The target was an anti-anti-sigma regulatory factor from Micromonospora.

Target sequence: MSRMTCEVREGSPVTVVRLHGGLDLSSMRSVHRALDRCLVAQPDALVVDLGDVTVRDRLALSVFAAAARRAAGWPAVPFVLCAPPPEAASWLAESTAGRAVPVRRDVAEAARTAGAPPRPAYGPGWSP

Starting minibinder sequence: MESVVDTESKNLKEYKVKSGEFTILEVLEIEDDMKVLSLVFPDGSRAKAVAFYFEGTYTIFYER

Modelled complex:
Amino acid sequence: MSRMTCEVREGSPVTVVRLHGGLDLSSMRSVHRALDRCLVAQPDALVVDLGDVTVRDRLALSVFAAAARRAAGWPAVPFVLCAPPPEAASWLAESTAGRAVPVRRDVAEAARTAGAPPRPAYGPGWSP
Amino acid sequence: MESVVDTESKNLKEYKVKSGEFTILEVLEIEDDMKVLSLVFPDGSRAKAVAFYFEGTYTIFYER
Repeated sequence: MSRMTCEVREGSPVTVVRLHGGLDLSSMRSVHRALDRCLVAQPDALVVDLGDVTVRDRLALSVFAAAARRAAGWPAVPFVLCAPPPEAASWLAESTAGRAVPVRRDVAEAARTAGAPPRPAYGPGWSP
Repeated sequence: MESVVDTESKNLKEYKVKSGEFTILEVLEIEDDMKVLSLVFPDGSRAKAVAFYFEGTYTIFYER
């Protein structure tokens, strides 16, 4: 049975969500809800740490593309993923949906870039 | 092949996909703003999808 734990550390200049567990169509619901609650709070930036995520169903990764679209709405919230496991990294690099989602190596890097003036969408490792 | 489709309707059952796309065969799971769908394509093949509702539209994600 896939379980997902969403640990939220609210803060300034960034809020960090750490995800732990298996990601599939059943567990993505809790991720969706956690990300929605964070975005409604309108933090200065939202960083999602995928370092302890096991991808069990690639379709469930769409939860992050959907969150990125919500984050880009008015008023915008900078949204960044970090530490993707190999399956997620492949999806972020190769899929239409995933290429639109900003990604960084780890939380420290994501926090530095999210707290500074926004990086343009044209940088390496980003897809419009 | 994977794709992203934005609808212009709150009602997925009324959404019709133009030639070369898909038909929503059924809604497998219902949640406030997230649904799991079954799609059928013109060649008869099927796929699962996830639809997210945001600000008047559904965005549908699927892999084929």

All structures and binding effects described here were predicted by computation, not measured in a laboratory.

The first mutant carried V36→Y in strand 3 of the binder, where valine had only grazed target L25. Compared with the template (the best design so far, initially the starting sequence), it produced about equivalent predicted binding and was not retained. The tyrosine lay against L25 and hydrogen-bonded to its backbone, but binder E29 lost its salt bridge to target R29, so gains and losses may have cancelled.

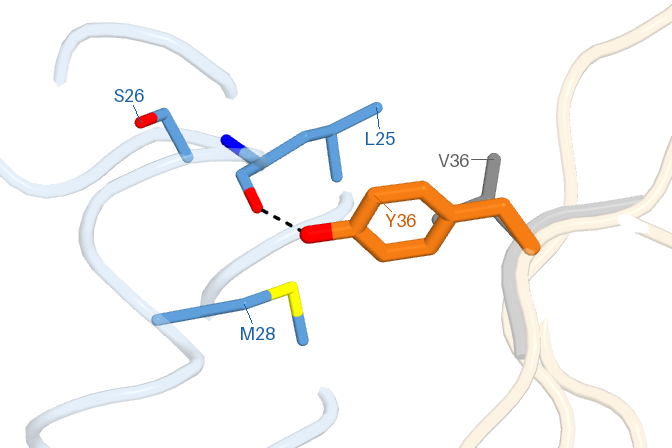
Binder V36→Y beside target L25, S26 and M28, with the old side chain gray, the new one orange and the target residues blue. In every panel, a dashed line is a polar contact in that particular model; the text follows the consensus of the predictions, so the two can differ.

The next mutant combined E31→L in strand 2 with E63→W in strand 5. E31 had formed salt bridges with target R29 and R33, and E63 with target R58. So edited, the binder was predicted to bind less strongly. Leucine still rested against R29 and tryptophan against R58, but nonpolar contact apparently made a poor substitute for charge pairing at one or both sites.

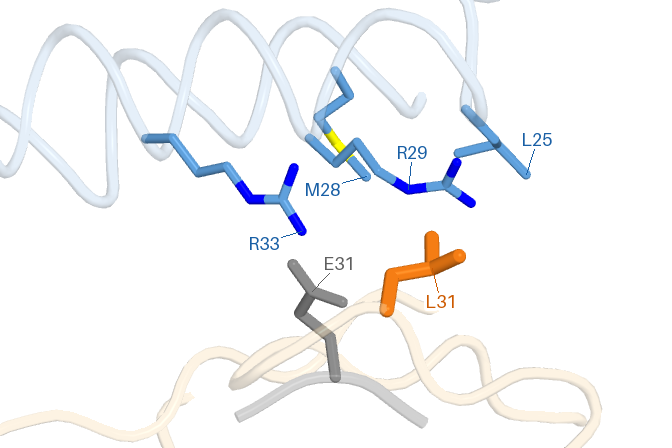
Binder E31→L with target L25, M28, R29 and R33.

Y62→G removed a strand 5 side chain that had made only marginal contact with target L59. In the model, this replacement seemed unfavorable to binding. Glycine remained at the fringe of L59, while binder V4 lost contact with target A97. Glycine is a poor strand former, so the cost may have come from a less well supported binder sheet.

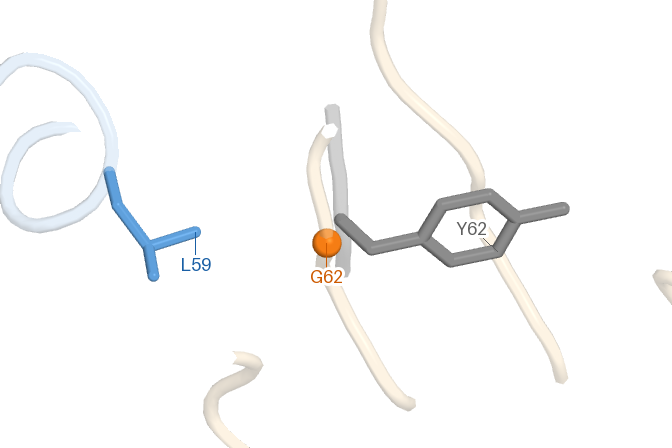
Binder Y62→G near target L59.

E2→I altered strand 1, where glutamate had touched target S95 and hydrogen-bonded to the backbone of T96 and A97. Carrying it, the binder was impaired in predicted binding relative to the template. Isoleucine settled against target L59 and W91 instead. Its side chain cannot form hydrogen bonds, and the new packing apparently did not repay those lost.

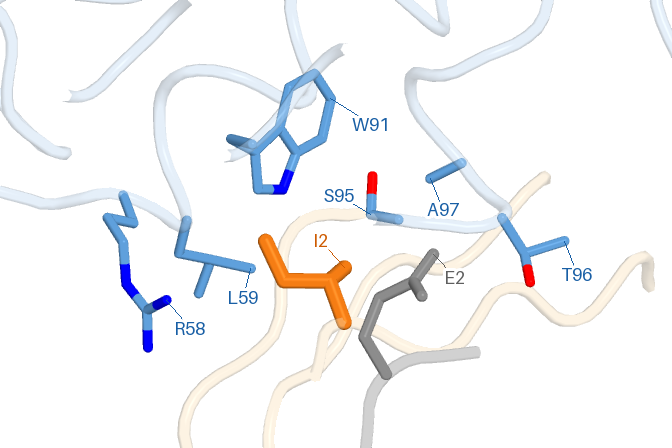
Binder E2→I with target L59, W91, S95, T96 and A97.

E31→R was paired with the loop replacement D33→N. Binder E31 had bridged to target R29 and R33, while D33 had hydrogen-bonded to target H32, close to the like charge of target D36. The pair left the design a far weaker predicted binder. The new arginine scarcely reached R29, and the asparagine scarcely reached H32. Placing a positive charge beside the target arginines was a likely cause, although the two replacements were not separated.

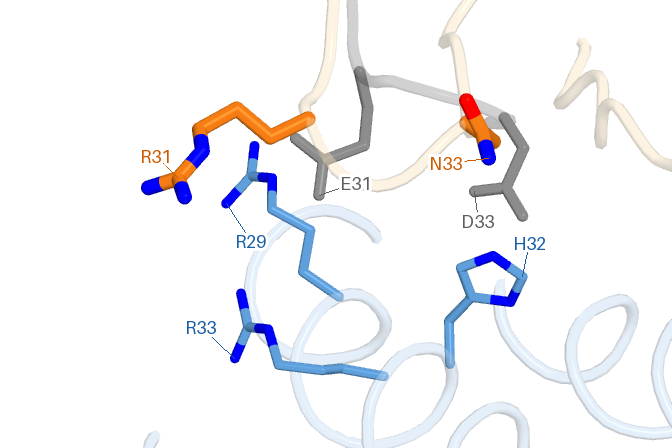
Binder E31→R and D33→N with target R29, H32 and R33.

F52→M and F54→Y were made together in strand 4. F52 had nestled among the target's helical residues M28, H32, S62, V63 and A66, and F54 had lain against target R70. The modelled interface was plausibly less stable afterward. Tyrosine preserved the R70 contact, whereas methionine retained only A66, suggesting that a flexible chain could not fill the space occupied by the broad ring of F52.

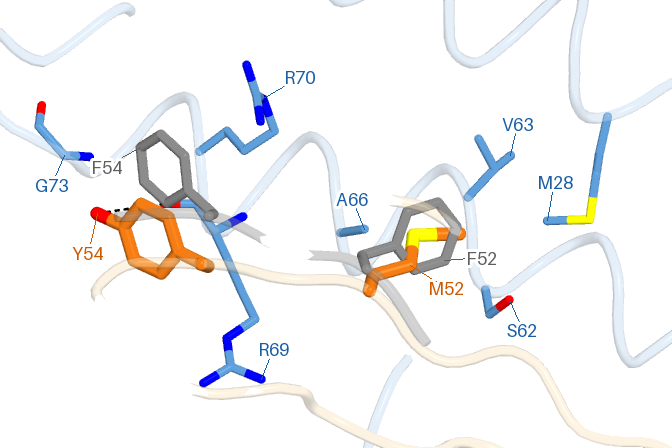
Binder F52→M and F54→Y with target M28, S62, V63, A66 and R70.

D32→Q changed a loop residue with no lasting target contact, and the accompanying F61→Y changed a strand 5 ring that had touched target S62, A65 and A97. Together they produced predicted binding roughly equivalent to the template's. Tyrosine kept those partners and added target A66, and binder K48 gained a salt bridge to target D57. These additions brought no evident benefit, and the template stood.

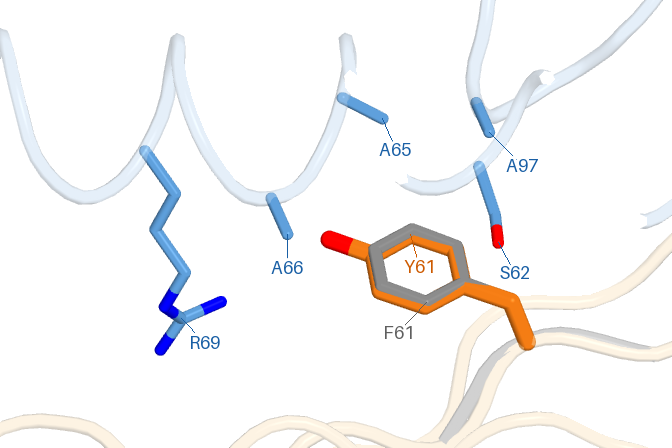
Binder F61→Y with target S62, A65, A66 and A97.

Strand 1 then received E2→H and V4→W. E2 had engaged the target from S95 to A97, and V4 had also touched A97. With these replacements, the binder was expected to bind about as strongly. Neither new side chain held a target contact, and binder D6 lost its salt bridge to target R69. However, binder M1 now lay against target L59, S62 and W91, which may have compensated.

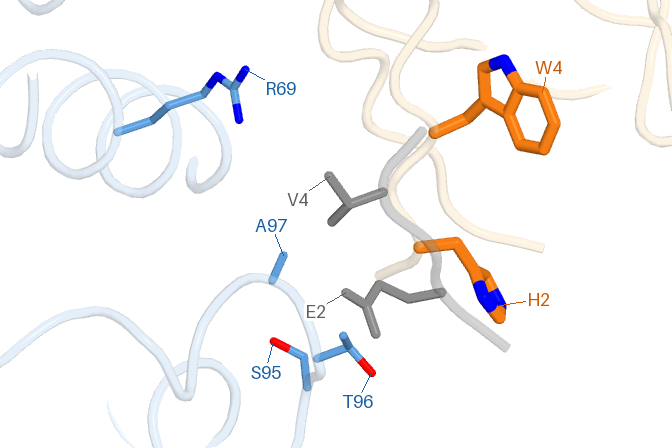
Binder E2→H and V4→W with target R69, S95, T96 and A97.

E31→Q neutralized the partner of target R29 and R33, while V50→M lengthened a strand 4 residue that had contacted target M28 and L59. The combination seemed largely inconsequential for predicted binding. Glutamine lost the salt bridges, methionine kept the valine's partners, and binder M1 again met target L59, S62 and W91. The charge at position 31 was thus dispensable in this setting, perhaps because packing elsewhere offset its loss.

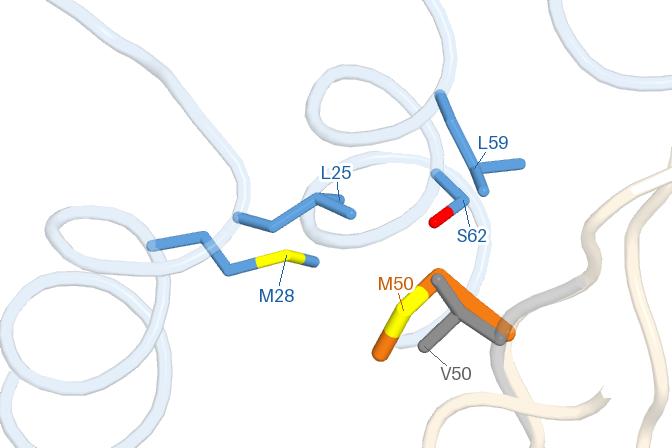
Binder V50→M with target L25, M28, L59 and S62.

S3→H, at a strand 1 position without a persistent target contact, was combined with V36→F, where valine had just reached target L25. Carrying both, the binder was improved in predicted binding, and this mutant became the template. Histidine found no lasting partner, but phenylalanine packed against target L25 and M28, and binder I30 gained a backbone hydrogen bond to target R29. Better coverage of the nonpolar patch was a plausible reason, since the earlier tyrosine had not engaged M28, but a contribution from H3 could not be excluded.

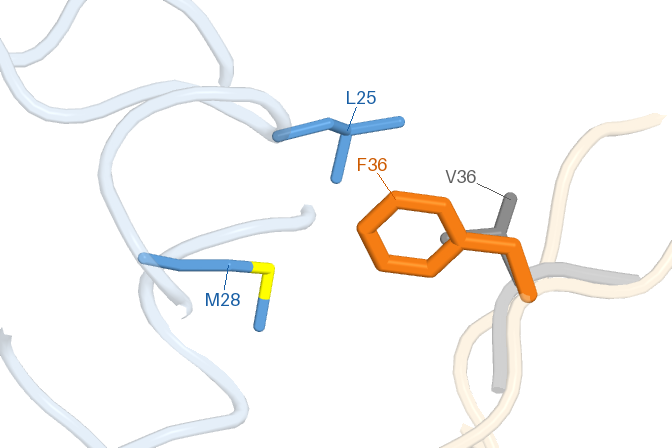
Binder V36→F with target L25 and M28.

F61→Y was next made alone in the new template, where F61 still touched target S62, A65 and A97. It left the design an about equally good binder in the prediction and was not carried forward. Tyrosine met the same residues, suggesting that the site accommodated a hydroxyl group without profiting from it.

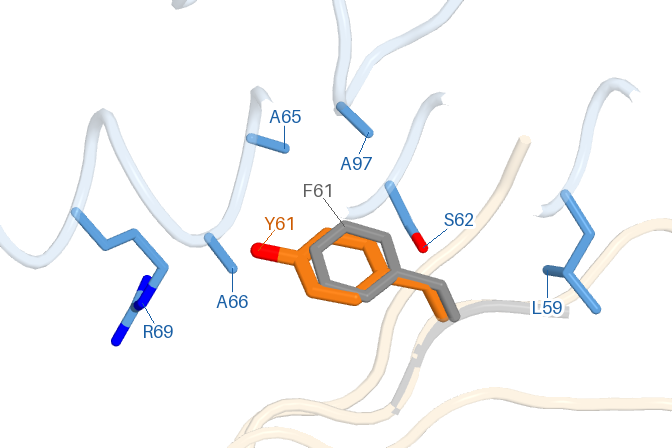
Binder F61→Y near target S62, A65, A66 and A97.

L28→K changed a strand 2 residue that had no regular target partner, and E63→D shortened the acid paired with target R58. The computed interface was plausibly more stable, and both replacements entered the template. Aspartate kept the salt bridge, lysine made no sustained contact, and binder E2 gained a hydrogen bond to target W91 as I30 lost its own to target R29. These contacts did not clearly explain the gain or assign it to either replacement.

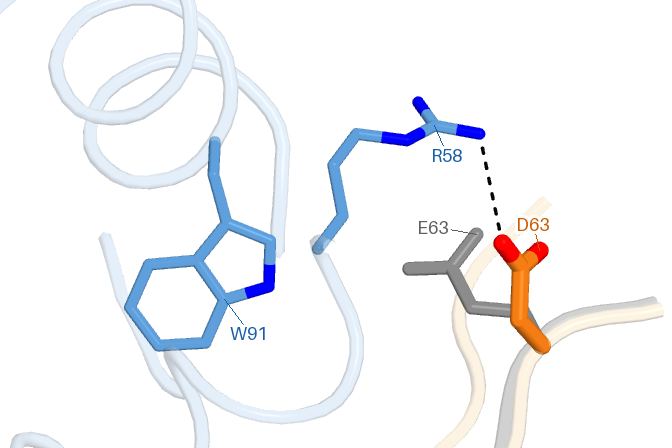
Binder E63→D with target R58 and W91.

E2→T was combined with Y62→I. Binder E2 had been hydrogen-bonded to target W91, and Y62 had brushed target L59. The pair produced essentially equivalent predicted binding, so the template was kept. Threonine preserved the hydrogen bond and also packed against W91, while isoleucine stayed at the edge of L59. Unlike glycine, isoleucine favors strands, which fitted the idea that position 62 mainly supported the binder's fold.

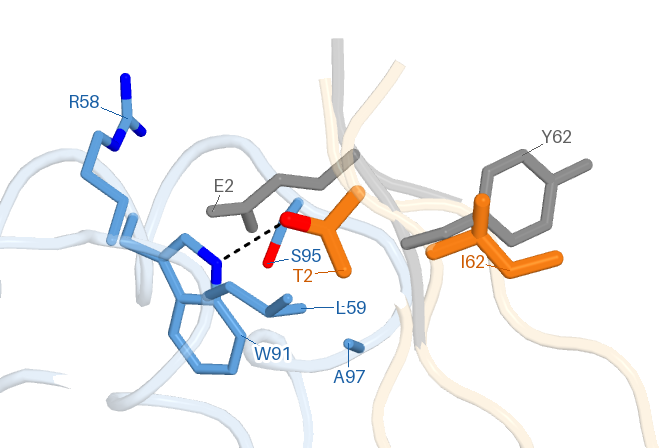
Binder E2→T and Y62→I with target R58, L59, W91, S95 and A97.

Another mutant joined E31→Q to F52→L. E31 had paired with target R29 and R33 and touched H32, while F52 had spanned target M28, H32, S62, V63 and A66. Edited this way, the binder was predicted to bind far less strongly. Glutamine made only glancing contacts, and leucine kept just H32 and A66. Because E31→Q had been tolerated alongside V50→M, loss of the ring was the likelier main cause, though that comparison involved an earlier template.

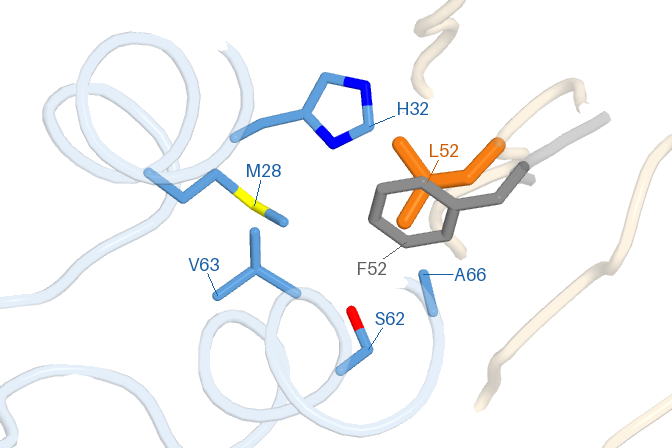
Binder F52→L with target M28, H32, S62, V63 and A66.

E31→Q, again removing the acid that faced target R29 and R33, was also tried with T59→I in strand 5, where threonine had touched and hydrogen-bonded to target R69. This combination appeared unfavorable to modelled binding. The salt bridges at position 31 disappeared, and isoleucine, lacking a hydroxyl, only skimmed R69. Losing polar interactions at both sites probably mattered, but their shares remained unknown.

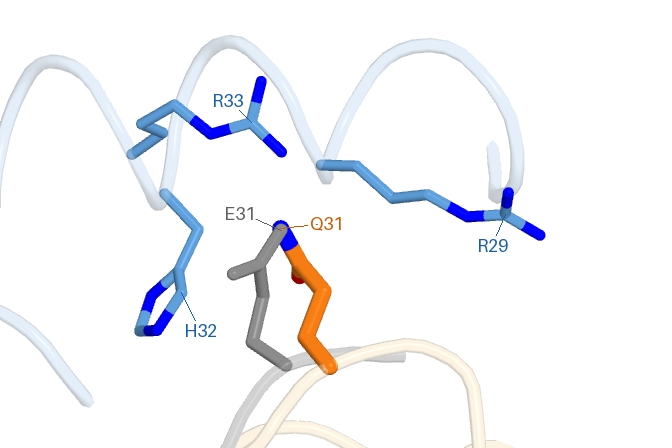
Binder E31→Q with target R29, H32 and R33.

E31→D shortened the same side chain, which had contacted target R29, H32 and R33, without altering its charge. Carrying it, the binder was practically unchanged in predicted binding, and the template retained glutamate. Aspartate held the salt bridge to R33 but no longer engaged R29, so pairing with R33 apparently sufficed here.

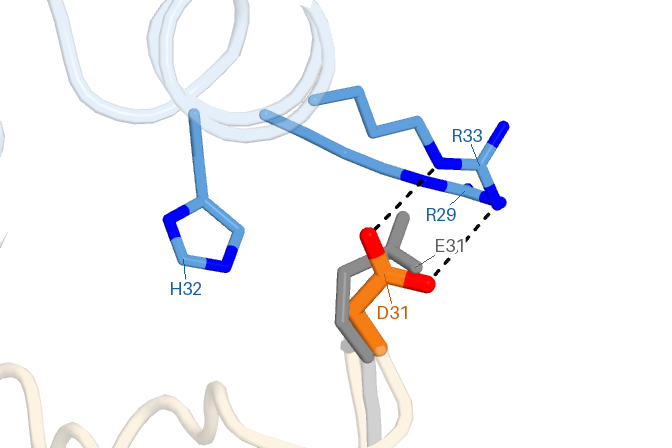
Binder E31→D with target R29, H32 and R33.

D6→S replaced a strand 1 aspartate that had formed a salt bridge with target R69. It left the design a stronger predicted binder and was adopted into the template. Serine had no stable target contact, but binder E2 exchanged its hydrogen bond to target W91 for packing and hydrogen bonds with target T96. Releasing the salt bridge may have let strand 1 settle more favorably.

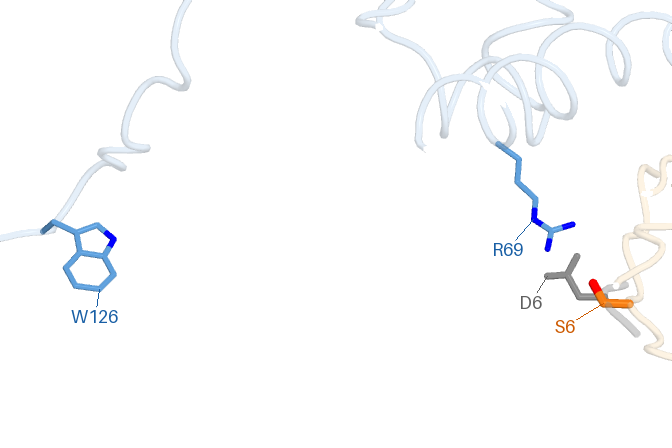
Binder D6→S with target R69 and W126.

T57→D introduced an acid into strand 5, where threonine had lightly touched target R69. The predicted interface was plausibly less stable as a result. The aspartate formed a salt bridge with R69, but binder E2 lost its contact with target S95 and its hydrogen bonds to T96, returning to W91. This roughly reversed the preceding change, suggesting that tethering R69 to an acid competed with a better arrangement of strand 1.

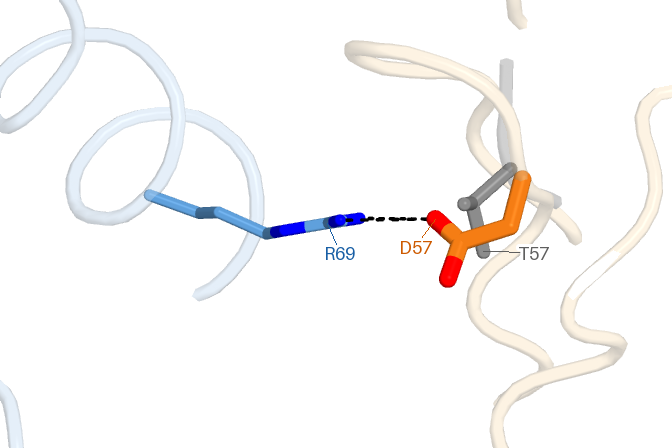
Binder T57→D beside target R69.

E55→D shortened a loop residue at the margin of target R69, and F61→S removed the ring that had rested on target S62, A65 and T96. The modelled interface was plausibly about as stable as before, and the template did not change. Aspartate made no consistent contact, and serine only grazed target L59 and S62. The contacts did not explain this tolerance, though the ring may have contributed less than its packing implied.

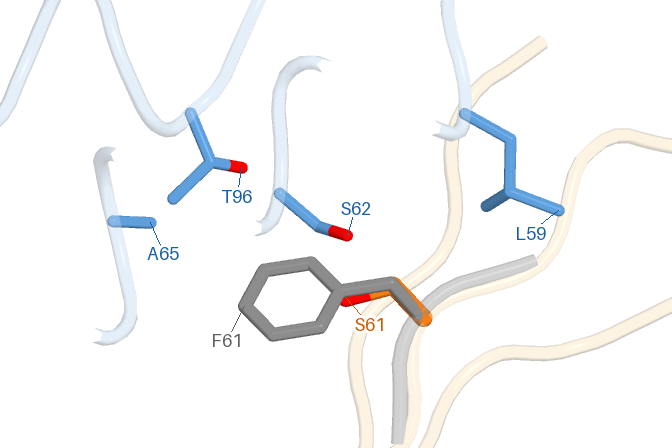
Binder F61→S with target L59, S62, A65 and T96.

The best design overall carried S3→H, D6→S, L28→K, V36→F and E63→D. It was predicted to bind far better than the starting design, and its interface was modelled with confidence.

Final sequence: MEHVVSTESKNLKEYKVKSGEFTILEVKEIEDDMKFLSLVFPDGSRAKAVAFYFEGTYTIFYDR

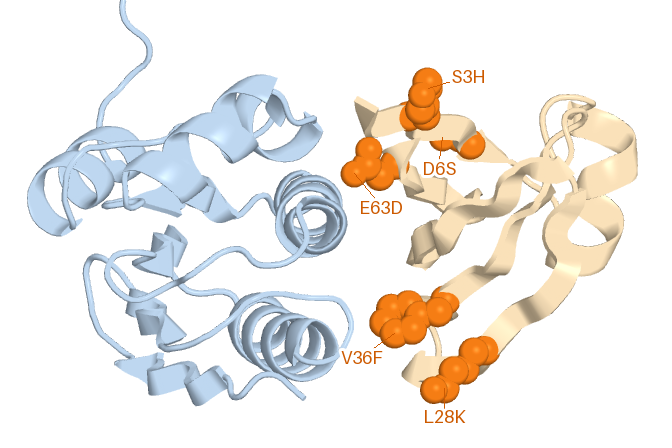
The final complex, with the target pale blue, the binder pale orange and the side chains that differ from the start shown as orange spheres.

Taken together, the predictions favored a binder sheet with a nonpolar center and acids placed toward particular target arginines. Phenylalanine at binder position 52 covered target M28, H32, S62, V63 and A66, and both mutants lacking it fared worse, although each had a second replacement. Binder M34 and V50 extended this surface around target M28, and phenylalanine at position 36 reached both L25 and M28. Binder position 61 was more permissive, accepting tyrosine and, in a double mutant, serine.

Around that center, the predictions favored glutamate or aspartate at binder position 31, facing target R33, and an acid at position 63, facing target R58. Binder D33 supplied a hydrogen bond to target H32, and K48 paired with target D57. Polar side chains appeared to suit binder positions 2 and 59, and a strand-forming residue suited position 62. The choices to avoid, on these predictions, were isoleucine at position 2, glycine at position 62, probably a positive charge at position 31, and aspartate at position 6 or 57, where a salt bridge to target R69 accompanied weaker predicted binding.